# A nanobody against a YceI-like protein, side chain by side chain

A lysine projecting from a helix was the most distinctive residue of this site, offering both a positive tip and a long hydrocarbon stem. It belonged to the target, a lipid/polyisoprenoid-binding YceI-like domain-containing protein from Bacteroidota. All structures and outcomes here were computed, and none was tested by experiment.

Target sequence: MKKAIFLGAALSALTIVGCNNAPEADQAVTGEQQEAAATGGTAFNIDTTGSSVEWLGSKPVGQHNGLFKISEGNFSVENGSISAGSFVINTASLTDLDLKAGEGKEKLEGHLKSADFLDTDKFPTAKFEITSVAPLANDSSATHTISGNLTLKDSTKNISFPAKLTIADNNVQAQANFNIDRTLWGLYYGNDKSLGDKFIRPEVNIKLNITANKL

Starting nanobody: QVQLVESGGGLVQAGGSLRLSCAASGRTYSIDAMGWFRQAQGKEREFVATIRWTDGKTYYTNSVKGRFTISRDDATNTVYLQMNSLKPEDTAIYYCAADEYFEGKTPYRADLYDYWGQGTQVTVSS

Structure prediction before any mutation:
């Protein structure tokens, strides 16, 4: 155990360089598409202005972060718990936050929207659709495990991640911070370790901060 | 910051060959593509060729296809332009250019390239 951790640190000098430079968050458990949860109970509409989806991508020597806009979405609440929900992202809404206008921002945004990445002309929307929500005990930062089908481009995969859900009579808040492997949805550009410092990591950090109000 | 230094220009007779080199230094990890433009006396700067770094895809203007070959050396962050079957109309100052977020739809747009070298003269005598 101690030597495996120490050898993991030495072996992880190769993987720890990846982990130390990769976004620090749990990797979402990814599998095949599942059946969507049945809708029922009380409907809540996502506040698209008050909600955010933040992305972060990285190389060994740098990173960029930005936002997507949610165009529509909802949750269903039954027996004091989220039972179903979905939201749609306008993929062309992708923005970069860390670069200044005229100093690379527009060029990076254009590249990420191109066929090298999201191909937003061909795939104008992405979708997340809840398949299950389960309580998560003994976690200081999360209350539930959310599973759902994430559609990016022409691929749909089920992802599972911890989330903090706050459910009140007229308001639902959901917060999550997890990584996905972009290559599972066909976003391969730059994912070649032989590129050295130009290598673009497969891990993309996603931060959700979603607010919804009772209809 | 990226700095680009060209070399390999000179005088050559029509039908001859030259090989241009451009070495990049500085923040080379930010470069997505490198290529060549040329400017003949009294004319606008025009696109010649570009290579995208991550996948090696190449782009050429029509007048040089089959005669010019662009290539790269990842270890030295150097791009090469092998120019064969040279014609008097190839006479120009050749400029190296680099781009951080290259989009292949508009390789000819000089205003979209972020970094430029000082140029090297190529003269093709008849």
């Amino acid at each position: 155990m101690k030597k495996a951790i120490f050898l993991g640190a030495a072996l992880s000098a190769l993987t720890i360089v990846g982990c130390n430079n990769a976004p620090e968050a749990d990797q979402a458990v990814t599998g095949e598409q599942q059946e969507a949860a049945a809708t029922g109970g009380t409907a809540f509409n996502i506040d698209t202005t008050g909600s955010s989806v933040e992305w972060l991508g990285s190389k060994p020597v740098g990173q960029h972060n930005g936002l997507f806009k949610i165009s529509e979405g909802n949750f269903s609440v039954e027996n004091g718990s989220i039972s179903a929900g979905s939201f749609v992202i306008n993929t062309a809404s992708l923005t970069d936050l860390d670069l200044k206008a005229g100093e690379g921002k527009e060029k990076l945004e254009g590249h990420l929207k191109s066929a090298d990445f999201l191909d937003t002309d061909k795939f104008p929307t992405a979708k997340f659709e809840i398949t299950s929500v389960a309580p998560l005990a003994n976690d200081s930062s999360a209350t539930h495990t959310i599973s759902g089908n994430l559609t990016l481009k022409d691929s749909t995969k089920n992802i599972s991640f911890p989330a903090k859900l706050t459910i009140a009579d007229n308001n639902v808040q959901a917060q999550a911070n997890f990584n996905i492997d972009r290559t599972l949805w066909g976003l391969y550009y730059g994912n070649d370790k032989s590129l050295g410092d130009k290598f673009i990591r497969p891990e993309v950090n996603i931060k959700l901060n979603i607010t919804a109000n009772k209809l | 910051q990226v700095q680009l230094v060209e070399s390999g220009g000179g005088l050559v007779q029509a039908g001859g060959s030259l090989r241009l080199s451009c070495a990049a230094s500085g923040r080379t990890y930010s470069i997505d593509a490198m290529g060549w433009f040329r400017q003949a006396q009294g004319k606008e700067r025009e696109f010649v060729a570009t290579i995208r770094w991550t996948d090696g895809k190449t782009y050429y203007t029509n007048s040089v296809k089959g005669r010019f070959t662009i290539s790269r050396d990842d270890a030295t962050n150097t791009v090469y332009l092998q120019m064969n079957s040279l014609k008097p109309e190839d006479t120009a100052i050749y400029y190296c250019a680099a781009d951080e977020y290259f989009e292949g739809k508009t390789p000819y747009r000089a205003d979209l390239y972020d970094y430029w070298g000082q140029g090297t003269q190529v003269t093709v005598s008849s």

Numbering is sequential along each chain, with no antibody scheme, and all mutations were in the binder.

Initially, the binder's CDR3 surrounded that lysine, K107. CDR2 met target D116, Y189 and L195, while CDR1 lay along target V61, D197 and K198.

## The helical face and the Y189 loop

Carrying E to L at position 100 and Y to E at position 101, the binder was predicted to attach less firmly than the starting design, which remained the running best. In CDR3, E100 had only grazed target K107, whereas Y101 had hydrogen-bonded to target H64 and rested against K107 and L108. The mutant could not be placed reliably, perhaps because a carboxylate replaced a ring on nonpolar surface.

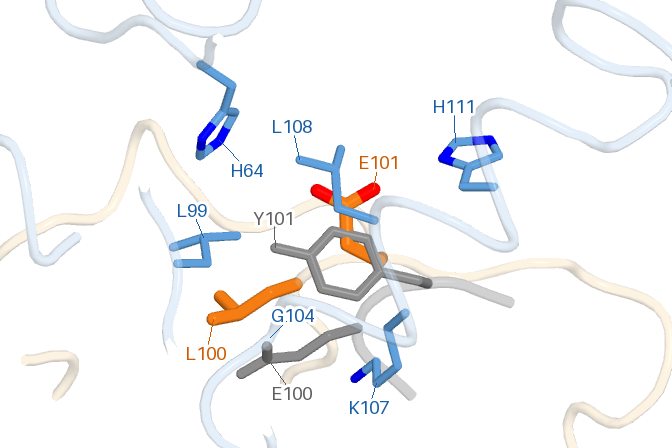
Y to E at 101 and E to L at 100, with old side chains gray, new ones orange and target residues, including H64, K107 and L108, blue. Dashes in these pictures mark polar contacts in a single prediction; the text counts only contacts that most of the models share.

Changing I to V at position 31 and T to V at position 54 raised predicted affinity, and this mutant became the running best. CDR1 residue 31 skimmed target K198 either way. In CDR2, V54 gave up threonine's hydrogen bond to target Y189 but still nestled against Y189 and L195, adding G190. A methyl in place of a hydroxyl plausibly suited this nonpolar patch, though neither mutation was tested alone.

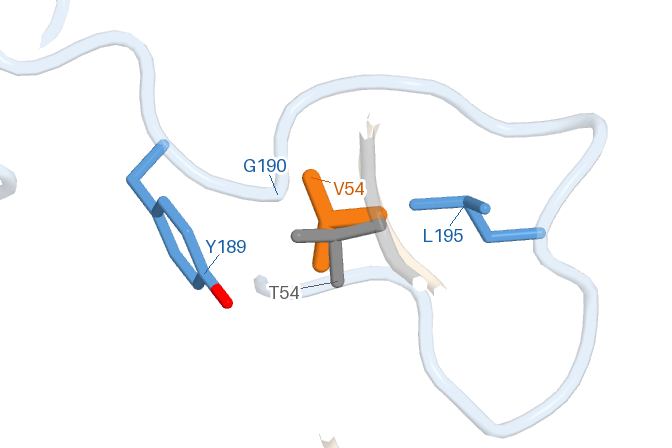
T to V at 54, beside target Y189, G190 and L195.

## CDR1 and its neighbouring loops

Once Y to M at position 29 and S to R at position 30 were made, the modelled grip was far looser than the running best's, and both were dropped. Binder Y29 had leaned on target V61 and D197, its backbone bonding to K59, which binder S30 brushed. No dependable arrangement emerged, but arginine beside that lysine could have caused charge repulsion.

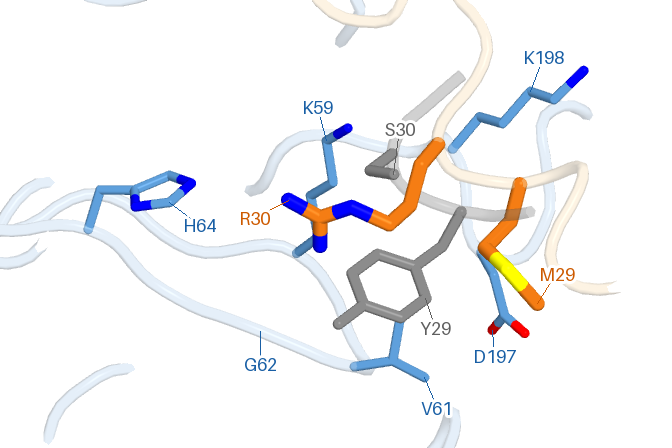
Y to M at 29 and S to R at 30, near target K59, V61 and D197.

The binder with S to A at position 30 and R to N at position 52 was a much weaker predicted hit and was discarded. S30 had made little contact, but R52 in CDR2 had formed a salt bridge with target D116 and lain against Y189. Short, neutral asparagine could not replace that bridge, a possible reason the mutant's placement was uncertain.

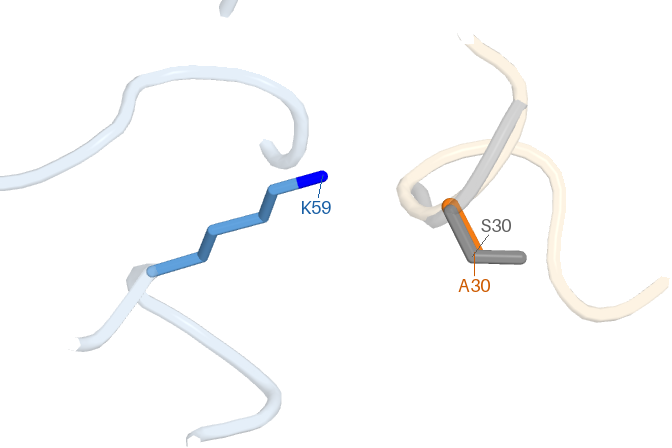
S to A at 30, laid onto the earlier design's pose beside target K59.

With V to W at position 31 and Y to Q at position 101, the binder was expected to attach far less firmly, so the running best stood. The complex was too uncertain to interpret. Tryptophan may have been too bulky where valine had skimmed target K198, and glutamine lacked the ring that had covered target K107 and L108.

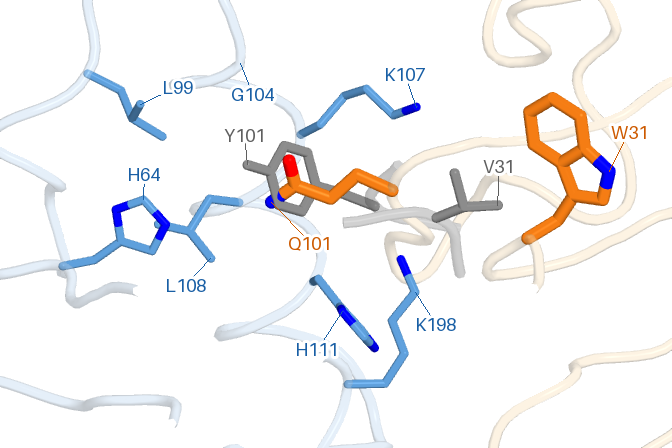
Y to Q at 101 and V to W at 31, with target H64, K107, L108 and K198.

Changing V to Y at position 54 and F to Y at position 102 sharply lowered predicted affinity, and neither was kept. V54 had fitted against target Y189, G190 and L195, while F102 in CDR3 had scarcely reached target H111. Extra bulk or an added hydroxyl might have interfered, but no trustworthy structure showed which.

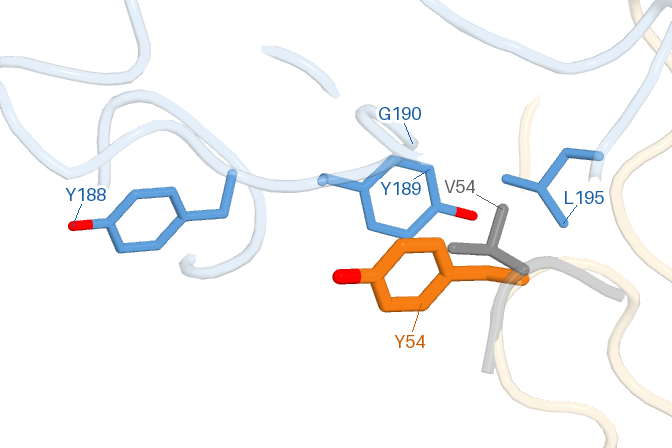
V to Y at 54, beside target Y189, G190 and L195.

## Around target K107 and K59

After Y to L at position 101 and D to Q at position 114, the computed grip was far looser, and the mutant was set aside without a well-defined binding mode. Leucine could not reproduce tyrosine's hydrogen bond to target H64, and glutamine removed the charge with which CDR3's D114 had paired with target K107. Either loss could have mattered.

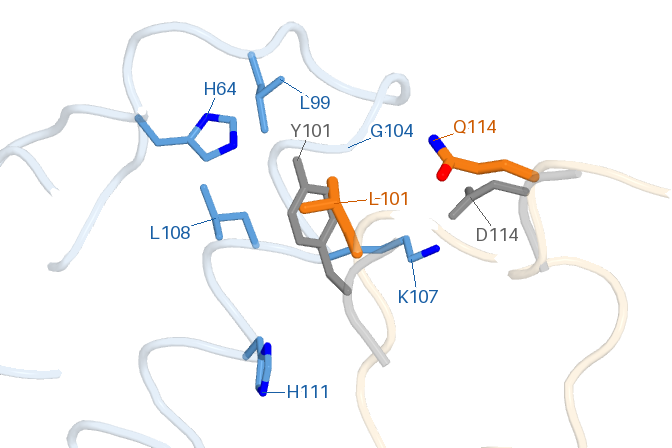
Y to L at 101 and D to Q at 114, near target H64, K107 and L108.

The mutant with S to D at position 30 and D to E at position 99 was a far stronger predicted hit and became the running best. Where serine had merely brushed target K59, D30 formed a salt bridge with it and a hydrogen bond to target H64. E99 in CDR3 preserved the bridge to target K107.

Elsewhere, binder Y29 gained contact with target G62, and binder V31 and E100 gained backbone hydrogen bonds to target K198 and K107, respectively. Framework N77 lost its bond to K198. The new charge pair offered the simplest explanation, although the longer acid at 99 may have helped.

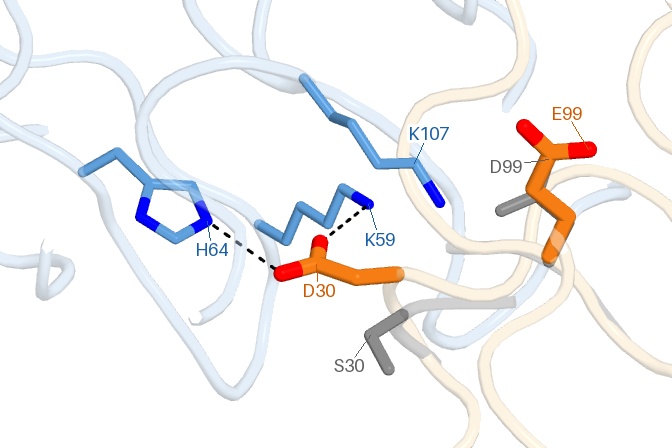
S to D at 30 and D to E at 99, with target K59, H64 and K107.

## CDR3 along the helical face

Carrying F to M at position 102 and E to P at position 103, the binder was predicted to attach much less firmly and was not retained. Proline kept glutamate's contacts with target H111 and S114, and methionine still grazed target H111 and D116, though no longer Y189. Binder R52 gained contact with Y189, but E100 lost its backbone bond to target K107, suggesting that the mutations had distorted CDR3.

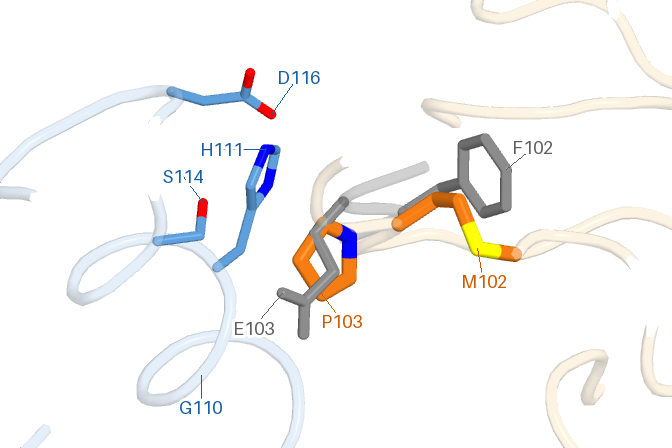
E to P at 103 and F to M at 102, near target H111, S114 and D116.

Changing V to Y at position 54 and Y to W at position 101 lowered predicted affinity, leaving the running best in place. V54 by then lay against only target Y189, and tyrosine also reached G190 and L195. W101 kept tyrosine's contacts with target L99, G104, K107 and L108 and added H111. These broader contacts did not explain the decline.

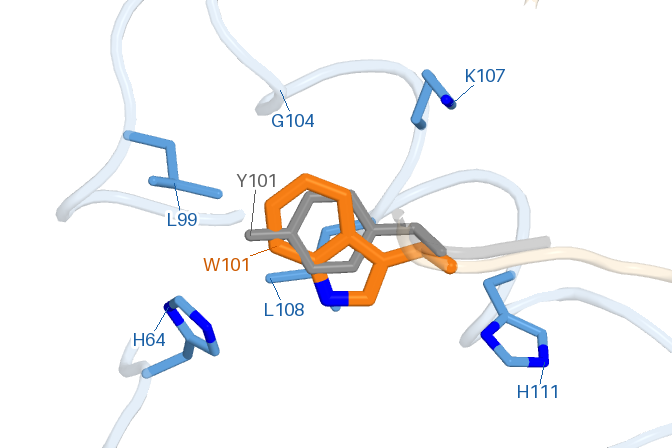
Y to W at 101, among target L99, G104, K107, L108 and H111.

Once F to Y at position 102 and L to Y at position 112 were made, the modelled grip was far looser, and both were rejected. F102 had lightly touched target H111, D116 and Y189, and CDR3's L112 had made a backbone hydrogen bond to target K107. The mutant had no convincing placement. With so little direct side-chain contact at stake, a change in loop shape was one possibility.

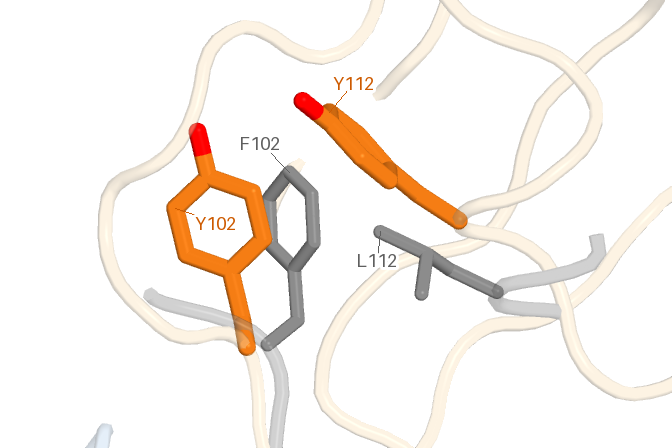
F to Y at 102 and L to Y at 112, with no target residue close enough to draw.

The binder with Y to N at position 101 and F to V at position 102 was a much weaker predicted hit and went no further. Its position on the target was unresolved. Removing both rings probably sacrificed residue 101's fit against target L99, G104, K107 and L108, along with any support F102 gave the loop.

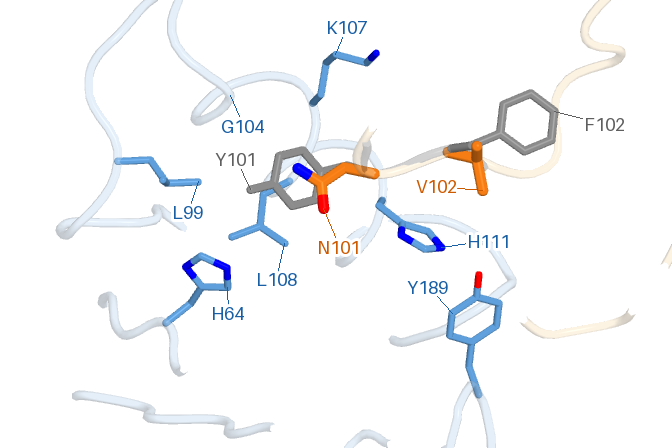
Y to N at 101 and F to V at 102, near target K107, L108, H111 and Y189.

## Across CDR1 and CDR3

With D to S at position 32 and E to Y at position 99, the binder was expected to attach more firmly, and it became the running best. S32 only brushed target Y189, to which aspartate had hydrogen-bonded. Y99 lay against target K107 in place of a salt bridge. A ring can cover lysine's stem, and burying fewer acids may have cost less in displaced water, but the two effects were not separated.

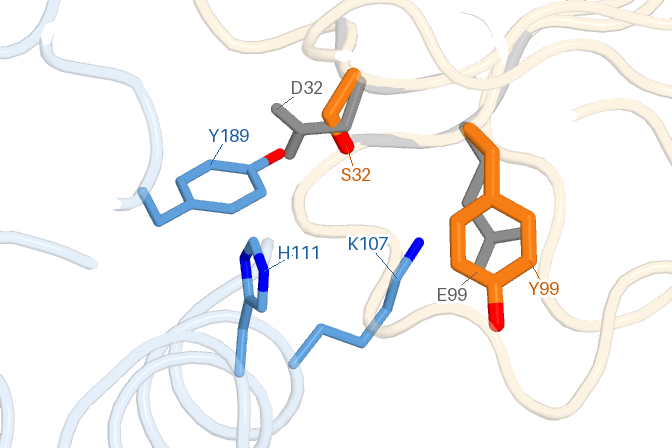
E to Y at 99 and D to S at 32, with target K107, H111 and Y189.

Changing Y to A at position 29 and E to D at position 100 left predicted affinity about the same, so the running best stayed. Alanine lost tyrosine's packing against target K59, V61 and G62, but kept the D197 contact and the backbone bond to K59. D100 retained the backbone bond to target K107. At both positions, the main chain seemed to matter more than the side chain.

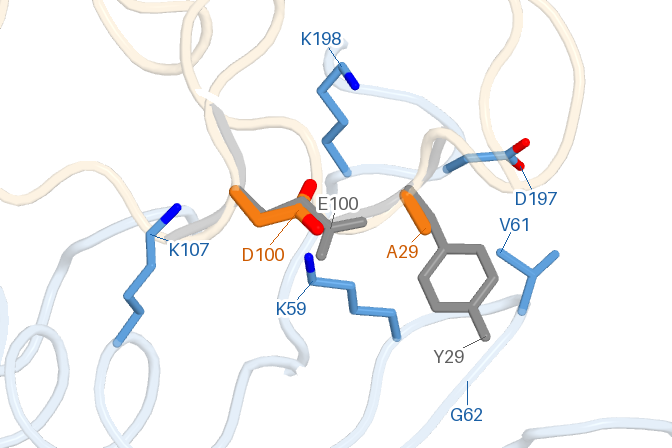
Y to A at 29 and E to D at 100, near target K59, V61, K107 and D197.

After S to M at position 32 and L to Q at position 112, the computed grip was far looser, and neither was carried forward. M32 made glancing contact with target K59 as well as Y189, and Q112 kept the backbone bond to target K107. Binder V54 gained contact with target L195, but E100 lost its backbone bond to K107. The larger residue at 32 may have nudged CDR3, though glutamine could also have been responsible.

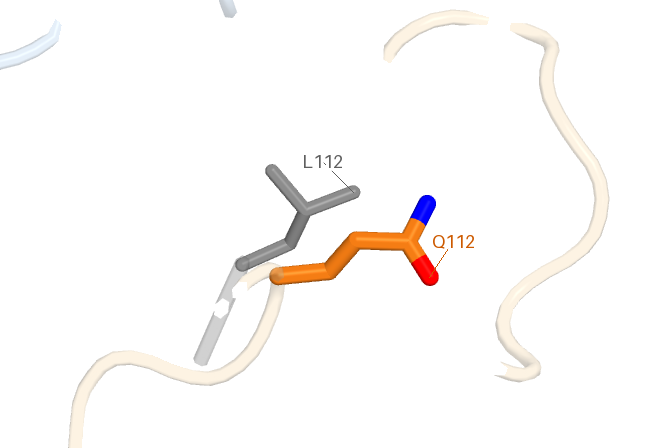
L to Q at 112, with no target residue near enough to show.

The mutant with Y to W at position 29 and L to D at position 112 was a predicted hit comparable to the running best and was not adopted. W29 kept the backbone bond to target K59 and rested on V61 and D197, but no longer on K59 or G62. D112 preserved the backbone bond to target K107, which may explain why such different chemistry was tolerated.

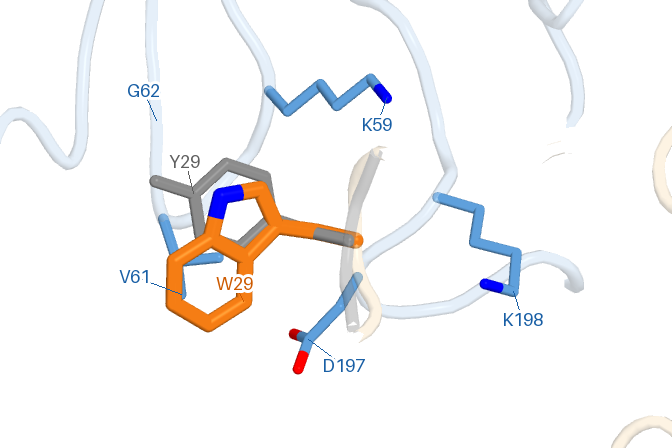
Y to W at 29, beside target K59, V61, G62 and D197.

## The whole interface

The overall best design differed from the start by D30, V31, S32, V54 and Y99. It was predicted to bind far better, with a confidently modelled interface.

Final sequence: QVQLVESGGGLVQAGGSLRLSCAASGRTYDVSAMGWFRQAQGKEREFVATIRWVDGKTYYTNSVKGRFTISRDDATNTVYLQMNSLKPEDTAIYYCAAYEYFEGKTPYRADLYDYWGQGTQVTVSS

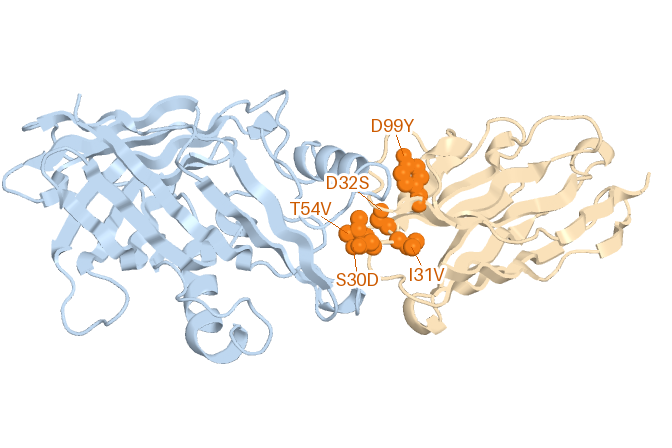
The final complex, with the target pale blue, the binder pale orange and side chains that differ from the start as orange spheres.

The predictions favored a binder built around the target's lysines, though paired mutations left each assignment an inference. Target K59 was best served by aspartate at binder position 30. Target K107 suited tyrosines at 99 and 101, an acid at 114, and backbone hydrogen bonds from 100 and 112. Arginine at 52 complemented target D116, while compact valine at 54 and small serine at 32 suited the surroundings of target Y189. Position 29 accepted small or large side chains where its backbone bond survived.

The predictions argued against a positive charge at 30, bulk at 31, 32 or 54, proline at 103, and removing the charges at 52 or 114. Most consistently, they favored keeping binder Y101 and F102, since every mutant that replaced either fared worse.